The binder in this study, a nanobody, covered a mostly helical patch on an ArsC family protein from Flavobacteriaceae. Tyrosine, alanine and valine side chains lay there among lysine, glutamine and serine, with a strand and loops at the margins.

The target sequence was: MGIIANNDNEIRIYYSSETSIGKQAYAYVVSSEKKVLGIDVSKTKVPGSHWAEMAEALNVGIEKLINREHPDFVKHYGNKNIDLDQHDWLRILENHPETLAFPIVLMGKKVIKIKSPSDFVKYMEPNTRHIEDSNQ

The starting nanobody was: QVQLQESGGGLVQPGGSLRLSCAASGSSISDLFVGWYRQVPGKERELVATINDENKPLFADSARGRFTISRGNAKNTVYLQMNNLKPEDTAVYYCWSLDFSGGGLQTWGQGTQVTVSS

Predicted complex (target, then binder):
């Protein structure tokens, strides 16, 4: 079953509590009056099918979900200009979720990447539910 | 398990100032996200300001430039200094905390009323 819901009053968020932006995103979302399912990817294994569904909804390749500048990525895979296939990228996210590049919020049919802490207030206001992926 | 108690609310004229305090007990706030939310009856609770575990603040647009948030770790207390208060700042102000080491548990205080009116 897919991870994208039809209910704008329920939020699912994939974040890492090992990153400042991940913690800030979760803090804003969990403090709302909406029902929240928070998935701390540093503490909970996320299936590759969920990562693939999120990447498809964002219209990006799997590699765009990965922070290639992350020390753990560099440690295990060297410099970041490596040529991997989609299955290899999925395995990296499954094994090293700390390399997740940004928190991902699912609200209704919208899948939103969170770019900065200051944008949380604007994205999480009720009126933002009408903006599909925010054209970003 | 942290417990939070707000104080410092009250009645103030437009343009005035108030300082809210949130005393924490049961656990230290030094490693927590802590902050302030407010609620007008019949409306959703909204962010005012938070300070994260790296001591970096985040403000709602309505608060930026007028409010300051700080953490007094020695007194286990979070402060919200509110300046240039406006009638639309009238609300119940709640202290809030979030503990990532405890599985992402949040805690709310009981609230303190702030009323801004002439």
């Amino acid at each position: 079953m897919g991870i994208i819901a039809n209910n704008d009053n329920e939020i699912r968020i994939y974040y890492s509590s090992e990153t400042s932006i991940g913690k800030q995103a979760y803090a804003y979302v969990v403090s709302s009056e909406k029902k929240v399912l928070g998935i701390d990817v540093s503490k909970t294994k996320v299936p590759g099918s969920h990562w693939a569904e999120m990447a498809e909804a964002l219209n990006v390749g799997i590699e765009k979900l990965i922070n290639r500048e992350h020390p753990d990525f560099v440690k295990h895979y060297g410099n970041k200009n490596i040529d991997l296939d989609q299955h290899d990228w999925l395995r990296i996210l499954e094994n090293h979720p700390e390399t997740l590049a940004f928190p991902i919020v699912l609200m209704g049919k919208k899948v939103i990447k969170i770019k900065s802490p200051s944008d949380f207030v604007k994205y999480m206001e009720p009126n933002t539910r009408h903006i599909e992926d925010s054209n970003q | 398990q942290v417990q939070l108690q707000e104080s410092g609310g009250g009645l103030v004229q437009p343009g005035g100032s108030l300082r809210l305090s949130c005393a924490a007990s049961g656990s230290s706030i030094s490693d927590l996200f802590v902050g302030w939310y407010r609620q007008v009856p019949g409306k959703e609770r909204e962010l005012v300001a938070t300070i994260n575990d790296e001591n970096k603040p985040l403000f709602a647009d309505s608060a930026r430039g007028r409010f300051t948030i700080s953490r007094g770790n020695a007194k286990n207390t979070v402060y919200l200094q509110m300046n240039n208060l406006k009638p639309e700042d009238t609300a119940v102000y709640y202290c809030w905390s979030l503990d990532f080491s405890g599985g992402g548990l949040q805690t709310w205080g009981q609230g303190t009323q702030v009323t801004v009116s002439s």

All structures and binding outcomes here are predictions, with no experimental measurements behind them. Residues are numbered sequentially along each chain, not by an antibody scheme.

At the start, the binder's F33, in CDR1, rested against target K23, Q24 and A27, while D53 in CDR2 formed a salt bridge with that lysine. In CDR3, W96, L98 and F100 covered a strip running from target S31 to Y15. Framework residues reached target S31 and E33. Each mutant of the nanobody was built on, and compared with, the best design so far, called the baseline.

E54L made the modelled interaction much weaker. The CDR2 glutamate had only grazed target S20, yet with leucine the binder could not be placed reliably. So faint a contact does not explain so large a loss.

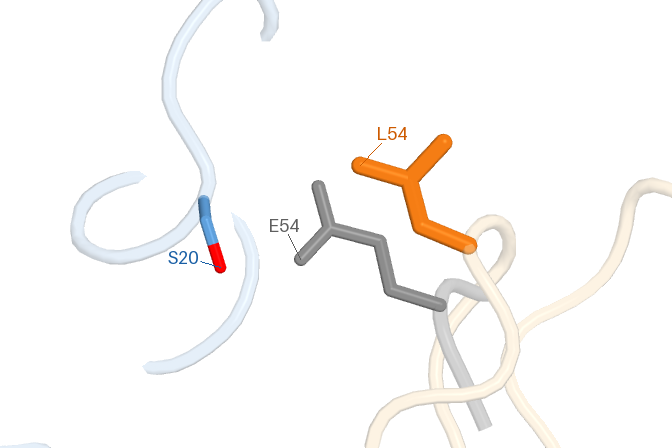
E54L beside target S20, with the old side chain in gray, the new one in orange and the target in blue. Dashes in these pictures mark polar contacts in a single prediction; the description keeps to bonds found in a majority of the models.

With L32I+K56N+G102R, the modelled interaction grew stronger, and this mutant became the baseline. None of these positions, one in each CDR, touched the target consistently before or after. The binder shifted, and its G104 lost a backbone hydrogen bond to target Y26. The contacts reveal neither why the mutant improved nor which change mattered.

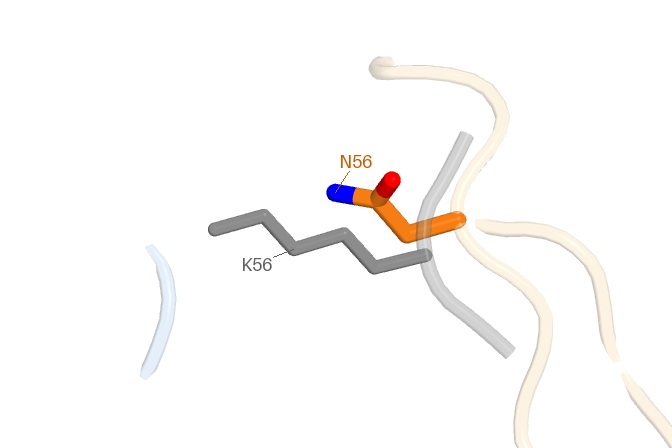
K56N, with no target residue near enough to draw.

F100E weakened the predicted interaction sharply. The phenylalanine had lain against target Y15, K23 and Y26, with its backbone hydrogen-bonded to target K43. Glutamate left no dependable binding arrangement, probably because a carboxylate is a poor substitute for a ring among tyrosines, even with a lysine nearby.

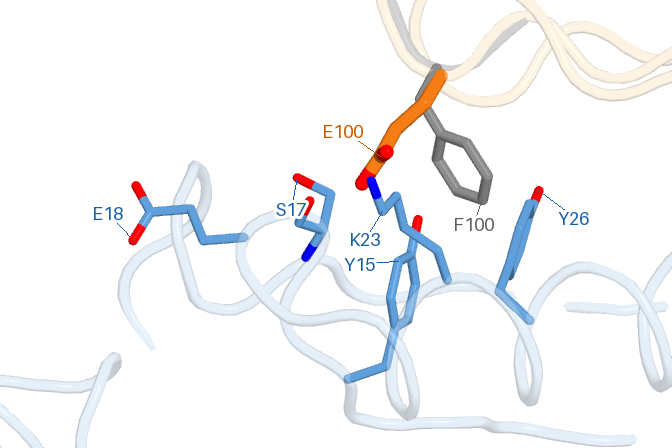
F100E overlaid on the baseline pose, with target Y15, S17, E18, K23 and Y26.

E54Q+L98I gave a weaker modelled interaction. Glutamine lost the light touch on target S20, and isoleucine kept target Y26 and A27 but no longer reached V30. The binder moved, bringing its L58 against target P117. Branching closer to the backbone may fit position 98 less well, though either change could be responsible.

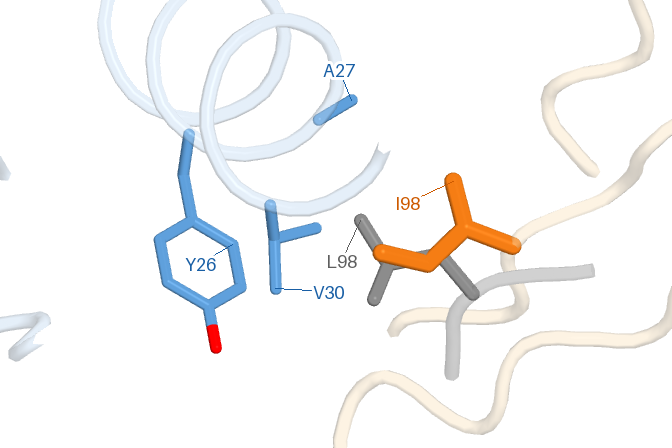
L98I with target Y26, A27 and V30.

The modelled interaction was far weaker for F33E+E54T+Q106M, which had no trustworthy placement. It put a charge where the binder's ring had covered target K23, Q24 and A27, and also replaced the residues beside target S20 and V30. Burying a carboxylate is costly, but its share of the loss could not be separated.

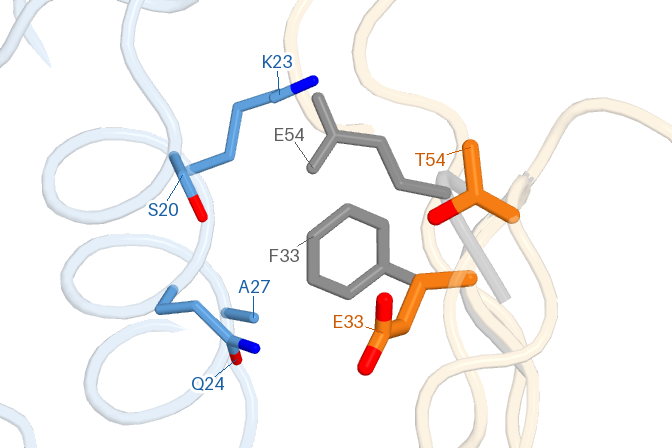
F33E+E54T overlaid on the baseline pose, with target S20, K23, Q24 and A27.

F33L+F100V also left the computed interaction much weaker. Both binder rings had pressed against target K23 and its neighbours, and without them no clear complex emerged. Since the replacements were still hydrophobic, size or flat aromatic shape seemed to matter at one or both sites.

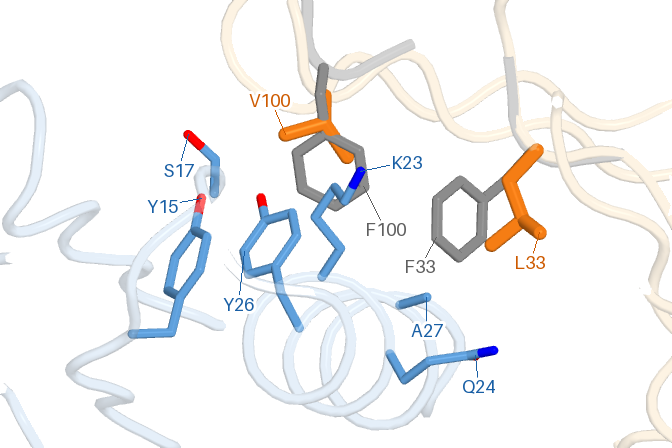
F33L+F100V overlaid on the baseline pose, with target residues including Y15, K23, Y26 and A27.

N52D+F59M strengthened the modelled interaction, and both CDR2 changes were kept. Asparagine had merely brushed target S20 and Q24, whereas aspartate made a hydrogen bond to Q24, whose amide is a good donor for a carboxylate. Binder position 59 had no lasting contact either way. The new bond is thus the likelier cause, although N52D was never tried alone.

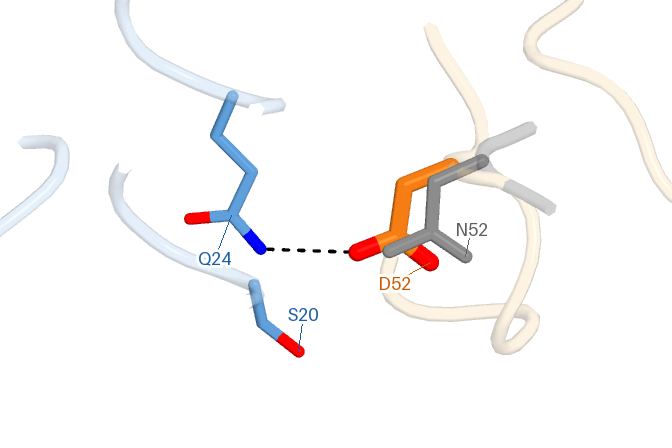
N52D with target S20 and Q24.

After E54D+L98R, the predicted interaction was far weaker, and the binder's position became uncertain. In the baseline, its E54 now hydrogen-bonded to target S20, while its L98 sat on target Y26, A27 and V30. Aspartate may have been too short for the bond, and arginine too large and charged for that nonpolar patch.

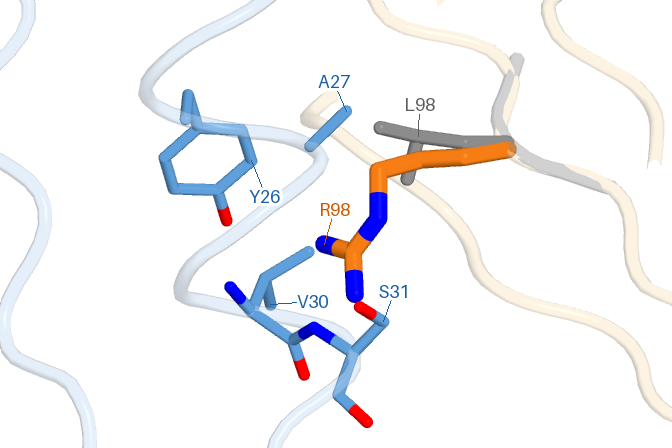
L98R overlaid on the baseline pose, with target Y26, A27, V30 and S31.

N56R+W96S+L98R greatly weakened the modelled interaction, leaving no convincing complex. Binder N56 had only skimmed target Q24, but W96 had covered target A27 and S31, next to the leucine's patch. Making both CDR3 side chains polar probably stripped away central packing.

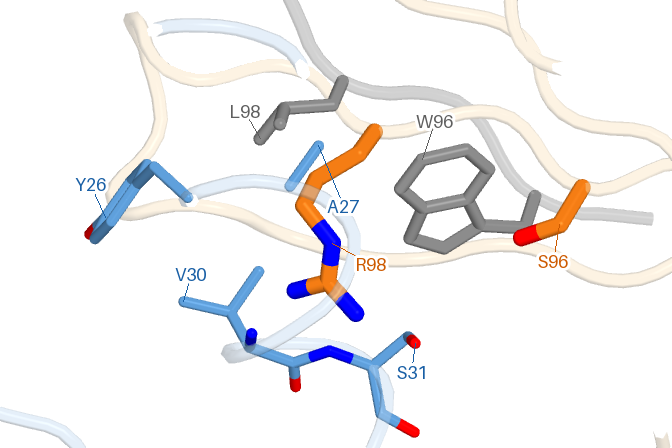
W96S+L98R with target Y26, A27, V30 and S31.

F33T+D53W+E54Y produced a much weaker computed interaction and no reliable placement. It removed the ring over target K23, Q24 and A27, the acid paired with target K23, and the hydrogen-bond partner of target S20. Any of these losses could have contributed.

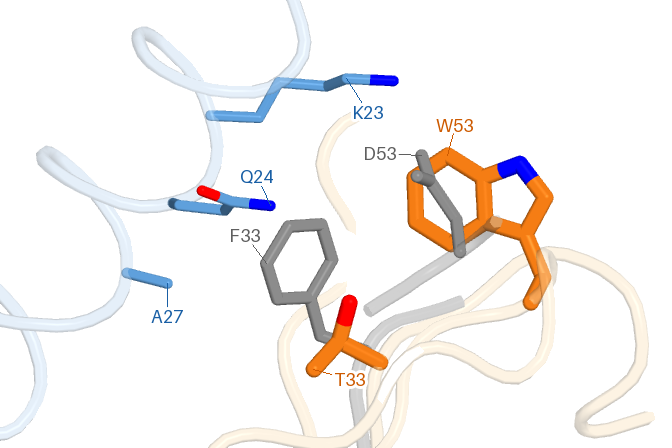
F33T+D53W overlaid on the baseline pose, with target K23, Q24 and A27.

With F33P alone, the modelled interaction became far weaker, and the binder found no well-defined position. Proline cannot span target K23, Q24 and A27 as phenylalanine did, and its constrained backbone may also have distorted CDR1.

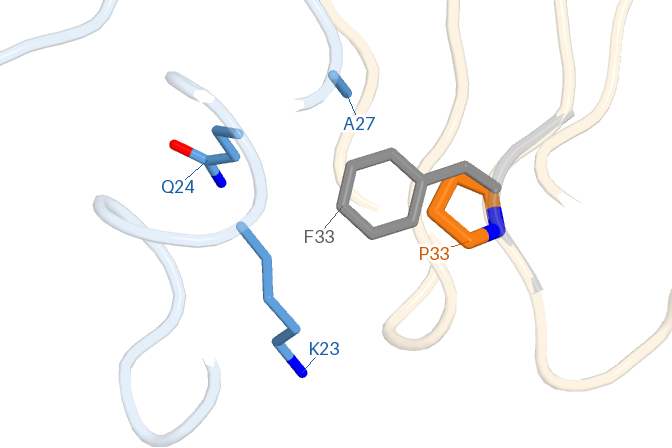
F33P overlaid on the baseline pose, with target K23, Q24 and A27.

L58F+F100M+Q106S weakened the predicted interaction by a wide margin. Binder position 58 traded target F120 for Q24 and P117, methionine kept target K23 and Y26 but missed Y15, and serine lost target V30. As the binder shifted, its F33 came off target K23, and its E44 and R45 lost contacts with target E33. New CDR2 contacts, including a salt bridge from E54 to target K23, evidently did not compensate.

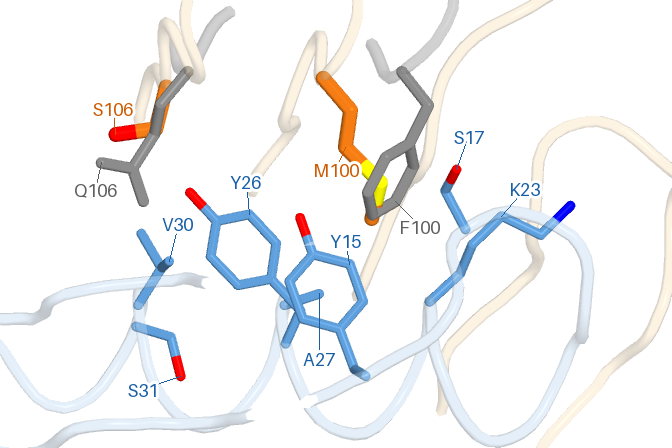
F100M+Q106S with target residues including Y15, K23, Y26 and V30.

For F33Q, the modelled interaction was much weaker, with no credible docked structure. Glutamine offered a flexible polar chain where a broad ring had met target K23, Q24 and A27. Like the earlier replacements here, it suggested that this part of the helix favors an aromatic face.

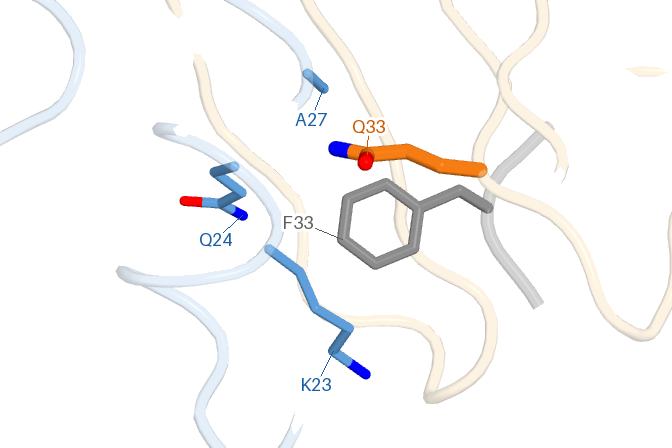
F33Q with target K23, Q24 and A27.

L58F by itself made the computed interaction weaker. The CDR2 leucine had leaned on target F120, while phenylalanine lay against target Y28 and P117 instead. Binder T50 also gained packing and a hydrogen bond with target Y28. Added contacts were no guarantee of improvement, and perhaps the leucine simply fitted better.

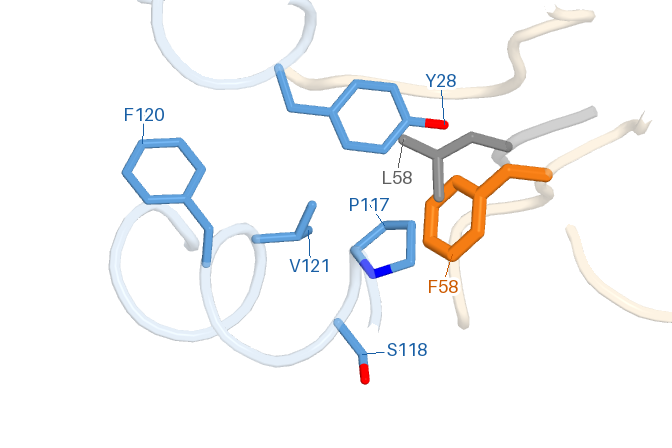
L58F with target Y28, P117, S118, F120 and V121.

G104P yielded a stronger modelled interaction and joined the baseline. The CDR3 glycine had made no persistent contact, whereas proline settled against target Y26. Proline rings stack well on aromatic side chains, and this one may also have stiffened the loop in a useful shape.

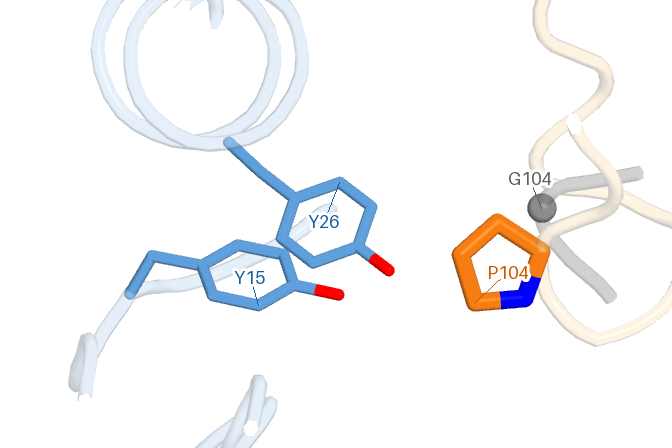
G104P with target Y15 and Y26.

F33L+D53G+F100L left the modelled interaction far weaker, and the binder could not be positioned with confidence. All three original side chains had touched target K23, the rings through packing and the aspartate through a salt bridge as well. Dismantling that cluster plausibly explains the loss.

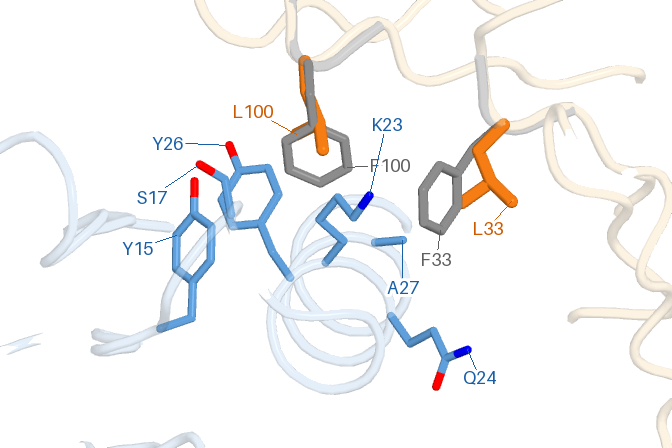
F33L+F100L overlaid on the baseline pose, with target residues including Y15, K23, Y26 and A27.

The best design carried L32I+N52D+K56N+F59M+G102R+G104P. Its interface was confidently predicted, and its modelled interaction was much stronger than that of the starting nanobody.

Its sequence was: QVQLQESGGGLVQPGGSLRLSCAASGSSISDIFVGWYRQVPGKERELVATIDDENNPLMADSARGRFTISRGNAKNTVYLQMNNLKPEDTAVYYCWSLDFSRGPLQTWGQGTQVTVSS

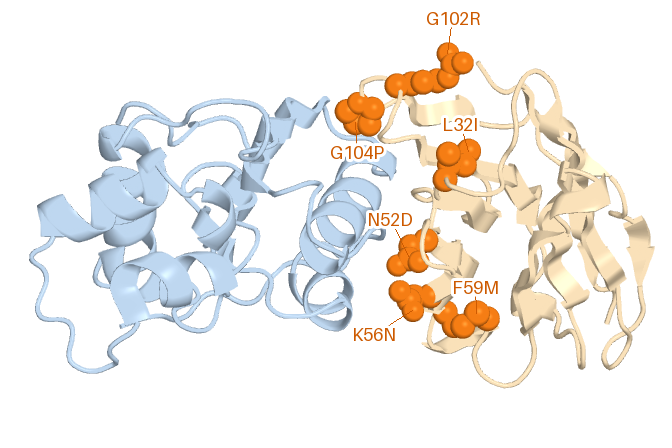
The final complex, with the target in pale blue, the binder in pale orange and side chains that differ from the start as orange spheres.

Overall, the predictions favored broad nonpolar cover along the target helix from K23 to S31. The binder supplied it with aromatic rings at F33, W96 and F100, a leucine at 98 that reached target V30, and a proline at 104 against target Y26. Single changes supported F33, F100 and P104, while the case for W96 and L98 rested on combined ones.

Around that core, the favored design had acidic CDR2 side chains: D52 for target Q24, D53 for target K23 and E54 for target S20. It also kept Q106 against target V30, and framework Y37, R45 and W108 around target S31 and E33. The predictions argued against smaller or polar replacements for the rings, charge in the nonpolar strip, phenylalanine at binder position 58, and replacing E54 merely because its contact looks slight.